# A minibinder against a Nudix hydrolase domain

The binder covers a surface made mostly of strands and loops, with aromatic, aliphatic and charged side chains, on a Nudix hydrolase domain-containing protein from the Parcubacteria group.

Target sequence: MIKGYDFIGIAAIPFLHDGKGKYLVGLRTDKCRDEHFTWEPLGGGGVKFGEKIEDAIKREVKEETGSEPFNLEYLGMREPIREHDGKKTHWIAFDYRAEVNPDEVKIMEPDKCAEIRWCTIEEIPTPRHSQFDLFLESYKNKL

Starting binder, 63 residues: MPPTAEEYMAYLRRAGLTDAEVAEFRRIVEVSGIKDDPDLLRENYEQFMKNAGKADLIEPAMQ

The predicted pose of the binder on its target:
Amino acid sequence: MIKGYDFIGIAAIPFLHDGKGKYLVGLRTDKCRDEHFTWEPLGGGGVKFGEKIEDAIKREVKEETGSEPFNLEYLGMREPIREHDGKKTHWIAFDYRAEVNPDEVKIMEPDKCAEIRWCTIEEIPTPRHSQFDLFLESYKNKL
Amino acid sequence: MPPTAEEYMAYLRRAGLTDAEVAEFRRIVEVSGIKDDPDLLRENYEQFMKNAGKADLIEPAMQ
């Protein structure tokens, strides 16, 4: 059984920031599943069975950036229903802001992330991942 | 023959994307090394068009 395909997947999606008005974005590579060379947040992923959502955030942020997030702030929930290779997917995403120390951040998965950038909301580069556009639209009053 | 990166940049300009947006397309092509991959060039062109609100011009701008 495949999470998000055969049953509803749970995702935790942090938007990492420096506590000073800058947010972390990364450029997807051709090794990603889809939407290659679009900008997105780092540190998102599926919540494992038996794992609390905030622990999934800490695990994924560590895996992708090498950093430890703190001051986690819940923003809300989204329910993306999408299609990949002719198959429907269904996720429930729990979205967060989370602070990191920028000095700890590095590209830990360079085959999937070509570049990182610290930017204000207004400076976020294009093109963006479709789900990142939805995230930004949903939470613009909270970022 | 599929379009080159330079041809896609011309299509982006024709569709009304800004000089800054076209320059970012060029930068991504150069950084990612995709200039010889027609599928990734097309995909990236389409993403720029969609992000600029020009999805309906993707094909017309290539004419």
């Amino acid at each position: 059984m495949i999470k998000g395909y055969d049953f509803i997947g749970i995702a935790a999606i942090p938007f990492l920031h420096d506590g000073k008005g800058k947010y972390l974005v990364g450029l997807r590579t051709d090794k990603c599943r889809d939407e290659h060379f679009t900008w997105e947040p780092l540190g998102g992923g599926g919540v494992k069975f038996g794992e609390k959502i905030e622990d999934a955030i800490k695990r994924e942020v560590k895996e992708e950036t090498g950093s430890e997030p703190f001051n986690l702030e819940y923003l809300g929930m989204r329910e993306p229903i999408r299609e990949h290779d002719g198959k429907k997917t269904h996720w429930i995403a729990f979205d967060y802001r989370a602070e990191v120390n920028p000095d700890e951040v590095k590209i830990m998965e360079p085959d999937k992330c070509a570049e990182i950038r610290w930017c204000t909301i207004e400076e976020i580069p294009t093109p963006r991942h479709s789900q990142f556009d939805l995230f930004l639209e949903s939470y613009k009053n909270k970022l | 023959m599929p379009p080159t990166a330079e041809e896609y940049m011309a299509y982006l300009r024709r569709a009304g994307l800004t000089d800054a947006e076209v320059a970012e397309f060029r930068r991504i092509v150069e950084v990612s090394g995709i200039k010889d991959d027609p599928d990734l060039l097309r995909e990236n062109y389409e993403q720029f068009m969609k992000n600029a609100g020009k999805a309906d011009l993707i094909e017309p701008a290539m004419q």

All structures and binding effects here are computed, not measured. Each round mutates the baseline, meaning the best design so far, and only improvements are carried forward.

## Round 1: valine in place of Ile34

How does this mutation change affinity for the target? The prediction is that it lowers it. Valine shortens a binder loop side chain by one carbon, but neither version can be placed reliably on the target, so contacts offer no explanation.

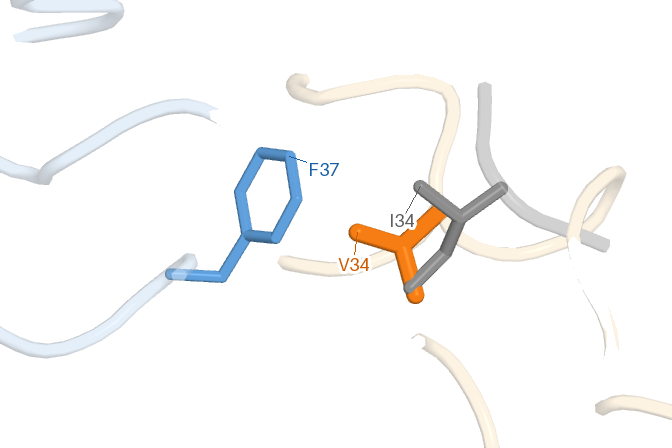
Valine in place of Ile34 near target Phe37, with the old side chain gray, the new one orange and the target blue. Each close-up shows one of several predicted models, with close polar atoms joined by dashes; only those that persist from model to model count as bonds in the text.

## Round 2: methionine in place of Arg27, glycine in place of Glu43

Does this pair strengthen the binder's hold? No, predicted binding gets weaker. Helices 2 and 3 each lose a charge, and the binding geometry stays uncertain. Glycine may also destabilize its helix.

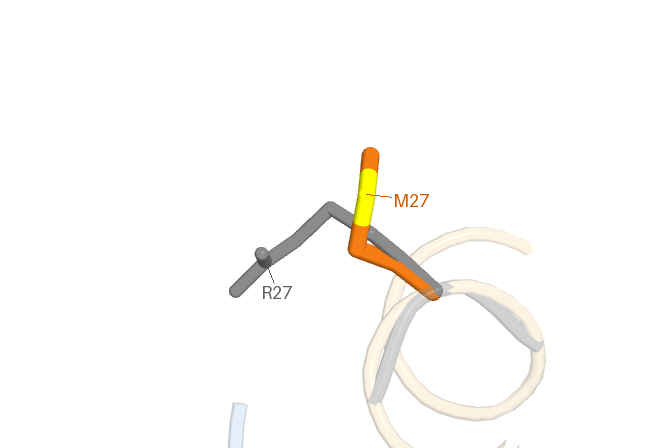
Methionine in place of Arg27, with the old binder overlaid on the new pose and no target residue close enough to draw.

## Round 3: serine in place of Asn51

Could you kindly tell me whether serine here improves affinity? Yes, predicted affinity improves greatly, and Ser51 enters the baseline. The binder now has a well-defined placement, with Ser51 on helix 3 resting against the target's Thr126 and Pro127 and hydrogen bonding to its Arg128 backbone. A small polar side chain may let the helix sit close to this loop.

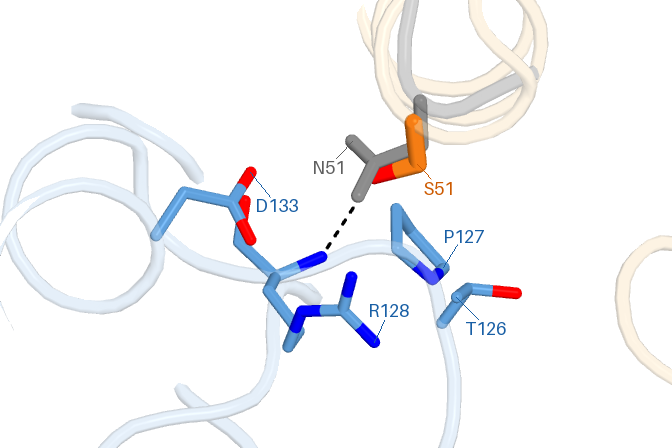
Serine in place of Asn51, with target Thr126, Pro127, Arg128 and Asp133.

## Round 4: histidine in place of Arg27, arginine in place of Ser32

True or false: relative to the baseline, this pair would favor binding? True, as modelled, and both are kept. His27 trades a salt bridge with target Glu115 for a hydrogen bond and packing, perhaps relieving repulsion from target Arg117. Position 32 still touches target Phe37, while binder Glu24 gains the target's Trp39 and Pro125. Neither mutation can be credited alone.

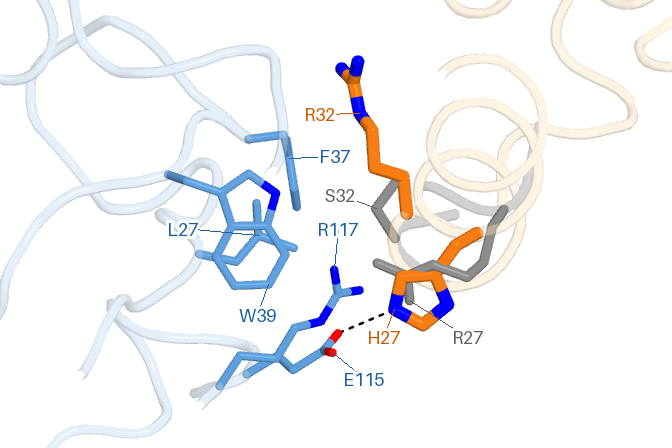
Histidine in place of Arg27 and arginine in place of Ser32, with target Phe37, Glu115 and Arg117.

## Round 5: isoleucine in place of Arg32

Does isoleucine here help or hurt? It hurts predicted binding. It reaches the target's Leu27 and Ala114 as well as Phe37, but binder Glu24 loses target Trp39 and Pro125. That loss may outweigh the extra hydrophobic packing.

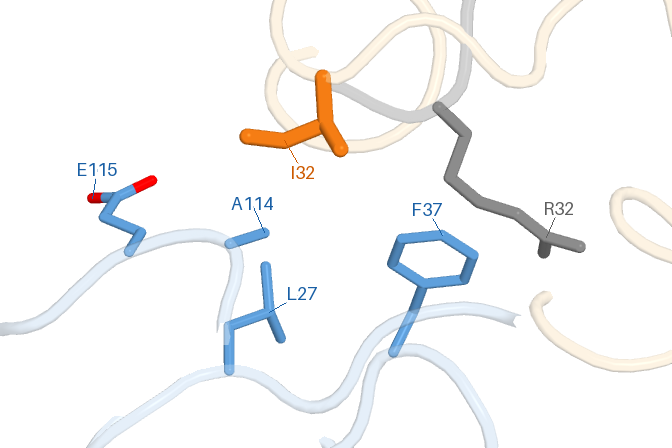
Isoleucine in place of Arg32, with target Leu27, Phe37 and Ala114.

## Round 6: leucine in place of Phe48

Does leucine here improve complementarity at the interface? No, computed binding worsens sharply. Leucine keeps phenylalanine's contact with target Pro127 and adds the neighboring Thr126, so the contacts do not explain the drop.

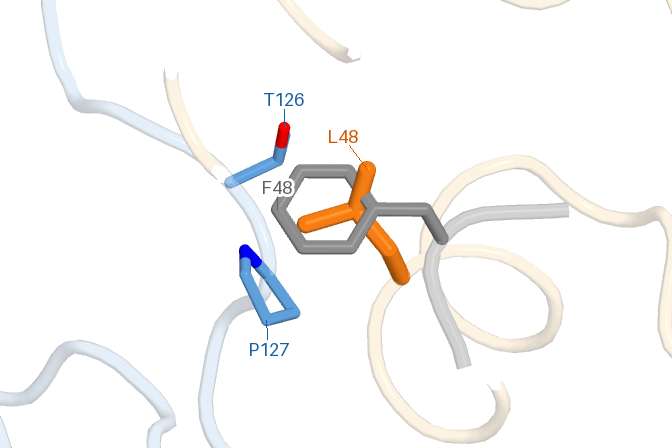
Leucine in place of Phe48, with target Thr126 and Pro127.

## Round 7: asparagine in place of Glu21, histidine in place of Arg32, valine in place of Ile34

How does this trio change affinity? It is expected to raise it, and all three join the baseline. His32 keeps the target's Phe37, adds its Ala114 and hydrogen bonds to its Glu115; a polar ring plausibly suits this mixed patch. Val34 meets target Phe37 where isoleucine had no lasting contact, and position 21 still only grazes target Thr126. Valine alone fared worse in round 1, so its share is unclear.

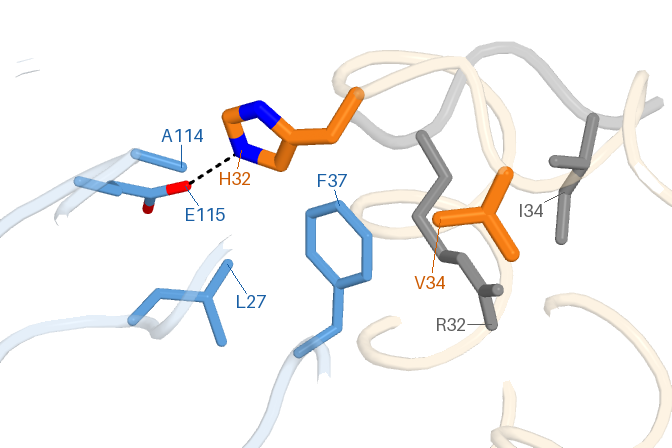
Histidine in place of Arg32 and valine in place of Ile34, with target Phe37, Ala114 and Glu115.

## Round 8: methionine in place of Leu17, aspartate in place of Glu43, leucine in place of Asn44

Do these mutations tighten the binder's grip? No, modelled binding weakens. The shorter Asp43 still hydrogen bonds to target His36 but loses the packing and the bond to its backbone. Leu44 touches target Phe37 but cannot make asparagine's bond to that backbone. Position 17 has no steady contact either way, making the lost backbone bonds the likelier cause.

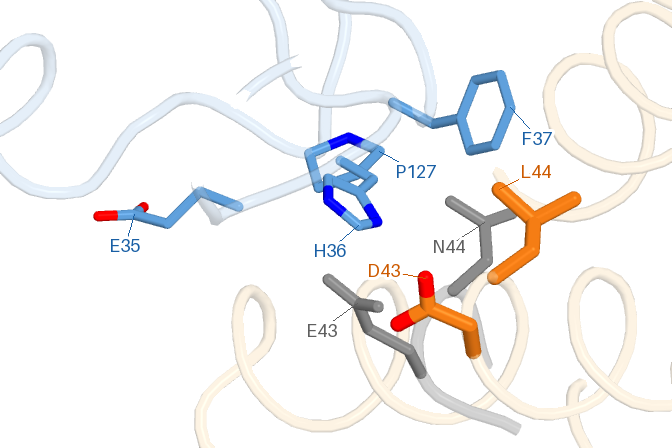
Aspartate in place of Glu43 and leucine in place of Asn44, with target His36 and Phe37.

## Round 9: phenylalanine in place of His32, valine in place of Leu40, aspartate in place of Glu43

Would you please tell me whether these improve affinity? No, predicted affinity drops steeply, and the binder's placement becomes uncertain. The old residues supplied hydrogen bonds to the target's Glu115 and His36 and packing against its Asp30. Disturbing them together may remove too much support.

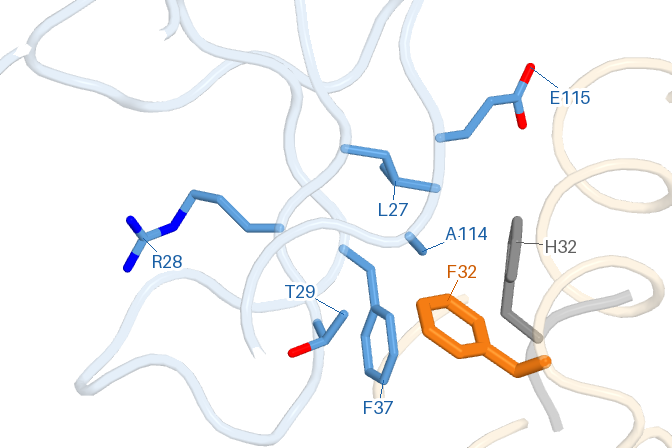
Phenylalanine in place of His32, with target Leu27, Phe37, Ala114 and Glu115.

## Round 10: glutamine in place of Asn21, arginine in place of both His27 and His32

True or false: this combination would favor binding? False; it is predicted to disfavor it strongly. Arg27 forms a salt bridge with target Glu115 but approaches the target's like-charged Arg117. Arg32 leaves histidine's patch for target Thr29, Pro110 and Asp111, while Gln21 has no steady partner. Binder Asn44 also loses its bond to the target backbone, suggesting a wider disturbance.

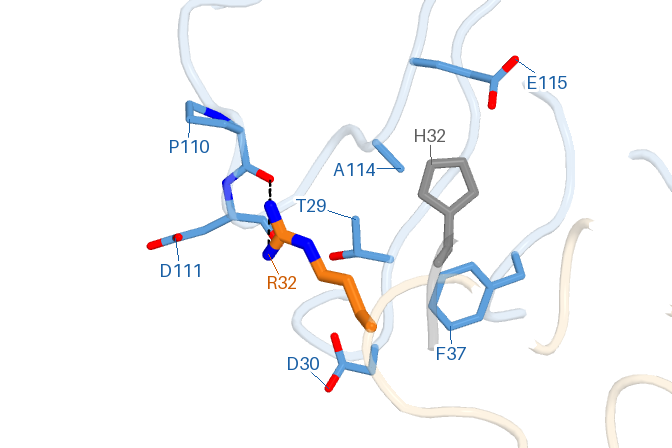
Arginine in place of His32, with target Thr29, Phe37, Pro110 and Asp111.

## Round 11: asparagine in place of Glu24

Does asparagine here help or hurt? It hurts computed binding. Glu24 forms a salt bridge with target Arg117, whereas the shorter, neutral asparagine only brushes the target's Arg117 and Thr126. Losing the negative charge probably matters.

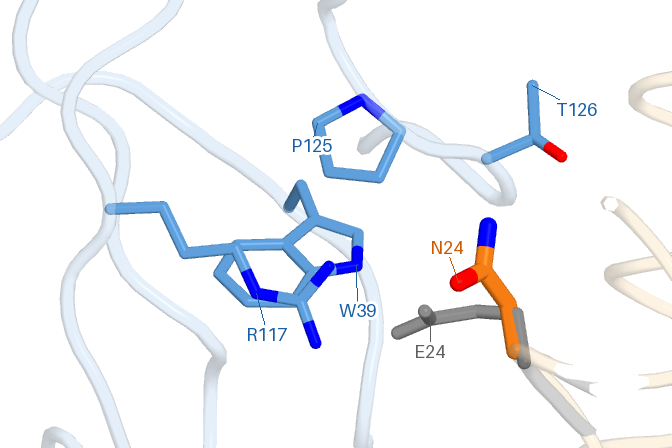
Asparagine in place of Glu24, with target Trp39, Arg117, Pro125 and Thr126.

## Round 12: valine in place of Phe48

Does valine here improve the fit to the target? Yes, predicted binding improves, and Val48 is carried forward. It keeps target Pro127 and gives up target Thr126, which binder Ser51 picks up. Binder Glu24 regains target Trp39 and Pro125. Valine may let its neighbors settle better, though leucine's result shows that merely being smaller than phenylalanine is not enough.

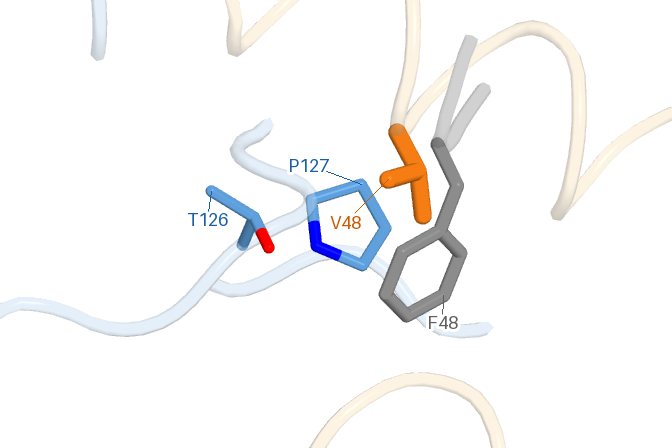
Valine in place of Phe48, with target Thr126 and Pro127.

## Round 13: glutamate in place of Leu40, isoleucine in place of Val48

How does this pair change affinity? It lowers predicted affinity greatly, leaving no dependable binding geometry. Leu40 and Val48 lie against target His36 and Pro127, respectively. A negative charge near target Asp30 or added bulk at position 48 could be responsible.

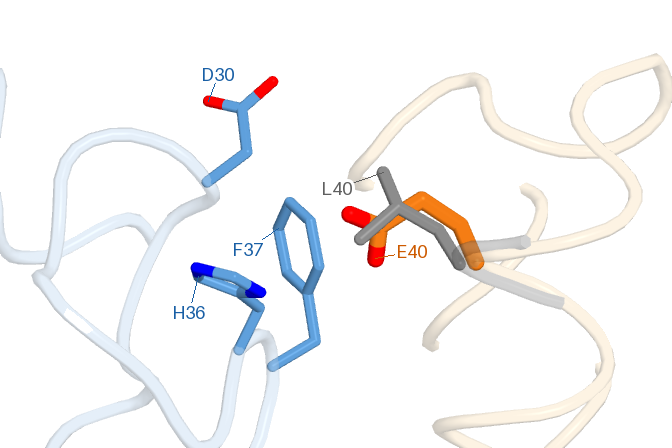
Glutamate in place of Leu40, overlaid on the earlier design's pose, with target Asp30, His36 and Phe37.

## Round 14: aspartate in place of Glu43, tyrosine in place of Ser51

Do these two strengthen the hold on the target? No, modelled binding gets much weaker. Tyr51 spreads across the target's Thr126, Pro127, Arg128 and Asp133, hydrogen bonding to the last two. However, Asp43 loses target His36, and binder His32 loses target Leu27 and Phe37. The bulky ring may displace the binder, or the shorter acid may fall short.

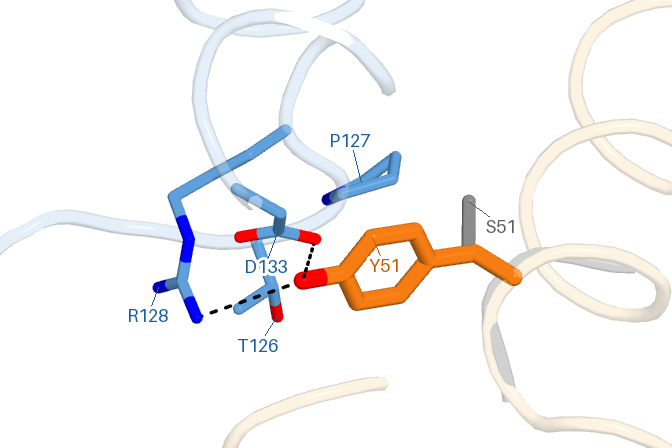
Tyrosine in place of Ser51, with the old binder overlaid on the new pose, beside target Arg128 and Asp133.

## Round 15: arginine in place of both His27 and His32, asparagine in place of Ser51

May I ask whether these improve affinity? No, expected affinity falls sharply. Asn51 adds a hydrogen bond to target Asp133, but Arg27 again nears target Arg117, and Arg32 retains only target Phe37. Binder Glu43 and Asn44 lose their original bonds to the target backbone, which the new contacts apparently cannot offset.

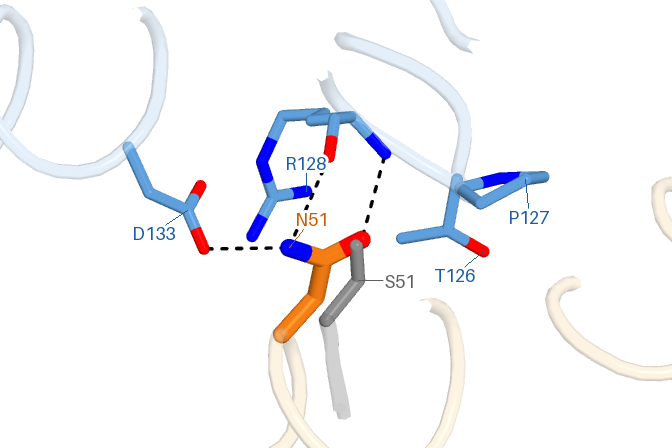
Asparagine in place of Ser51, with target Thr126, Pro127, Arg128 and Asp133.

## Round 16: aspartate in place of both Asn21 and Glu24, isoleucine in place of Gln47

True or false: this trio would favor binding? False; predicted binding is about the same, so the baseline stays. Both aspartates hydrogen bond to target Thr126, and Ile47 adds packing against target Glu35. Position 24 gives up target Trp39 and Arg117, so gains and losses may cancel.

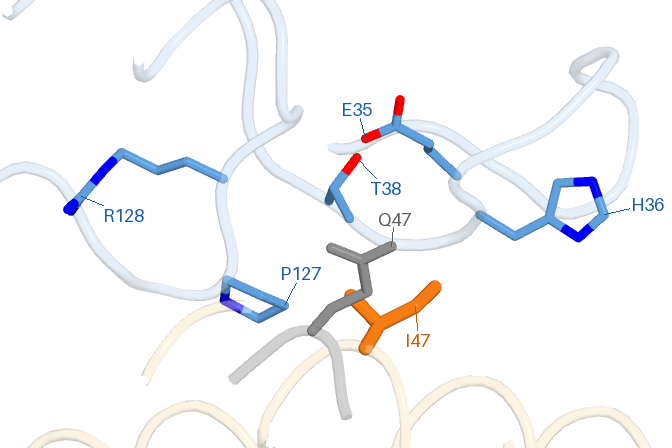
Isoleucine in place of Gln47, with target Glu35, Thr38 and Pro127.

## Round 17: methionine in place of Leu40

Does methionine here help or hurt? It hurts modelled binding. It keeps the target's His36 and adds its Phe37, so contacts give no clear reason. Ordering a more flexible side chain may carry a cost.

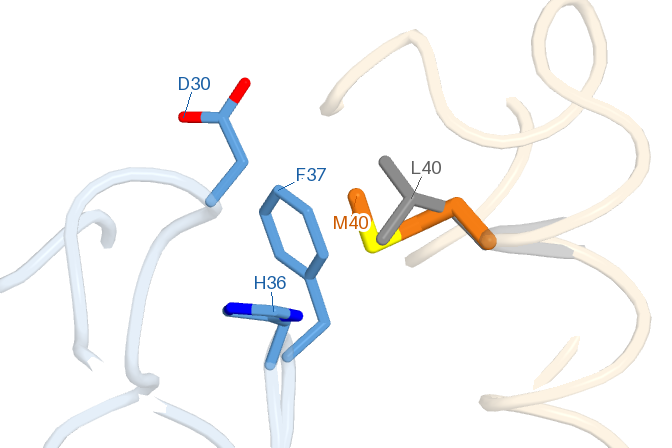
Methionine in place of Leu40, with target Asp30, His36 and Phe37.

## Round 18: tryptophan in place of His27

Does tryptophan here improve complementarity? No, predicted binding becomes far worse. Both rings touch and hydrogen bond to target Glu115, leaving the drop unexplained by contacts, although the larger ring may be harder to accommodate.

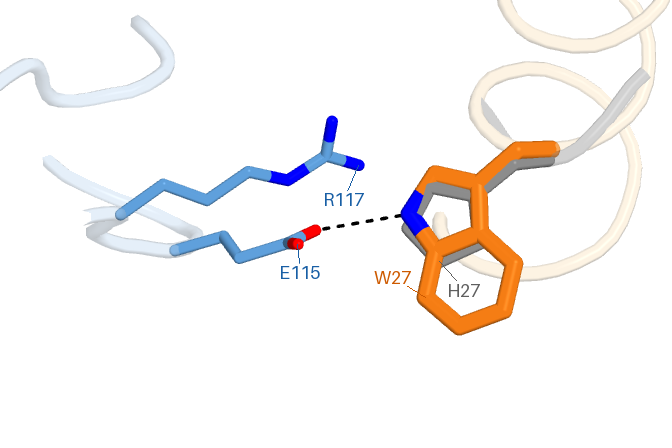
Tryptophan in place of His27, with target Glu115 and Arg117.

## What this target wants from a binder

The best design comes from round 12 and is predicted to bind far better than the start. It carries Asn21, His27, His32, Val34, Val48 and Ser51.

Final sequence: MPPTAEEYMAYLRRAGLTDANVAEFRHIVEVHGVKDDPDLLRENYEQVMKSAGKADLIEPAMQ

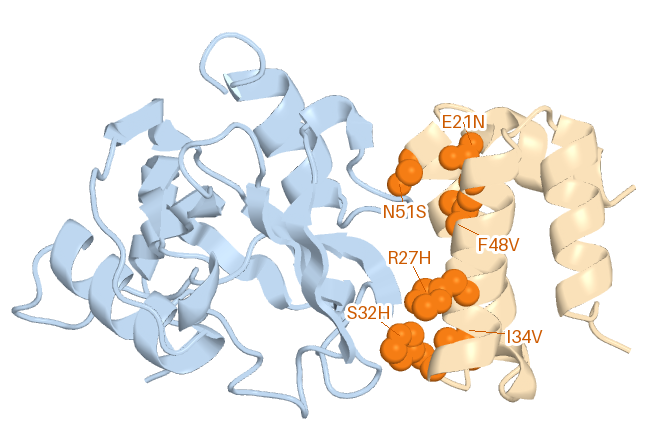
The final complex, with the target pale blue, the binder pale orange and side chains that differ from the start as orange spheres.

On binder helix 2, the predictions favor an acid at 24, where glutamate engages target Trp39 and Arg117, and histidines at 27 and 32 that hydrogen bond to target Glu115. Binder Ile28, His32 and the loop residue Val34 cover target Phe37.

On helix 3, they favor leucine at 40 against target His36, with Glu43 and Asn44 reaching the backbone of target His36 and Phe37. Binder Gln47 and a compact valine at 48 meet target Pro127. Serine at 51, bonded to target Arg128, gives the largest predicted gain.

The predictions disfavor tryptophan at binder position 27, asparagine at 24, isoleucine at 32, methionine at 40 and leucine at 48. Arginine at 27, aspartate at 43 and tyrosine at 51 also look unfavorable, though only combined mutations test them. Overall, they favor preserving well-placed hydrogen bonds across both helices over adding contacts at any one position.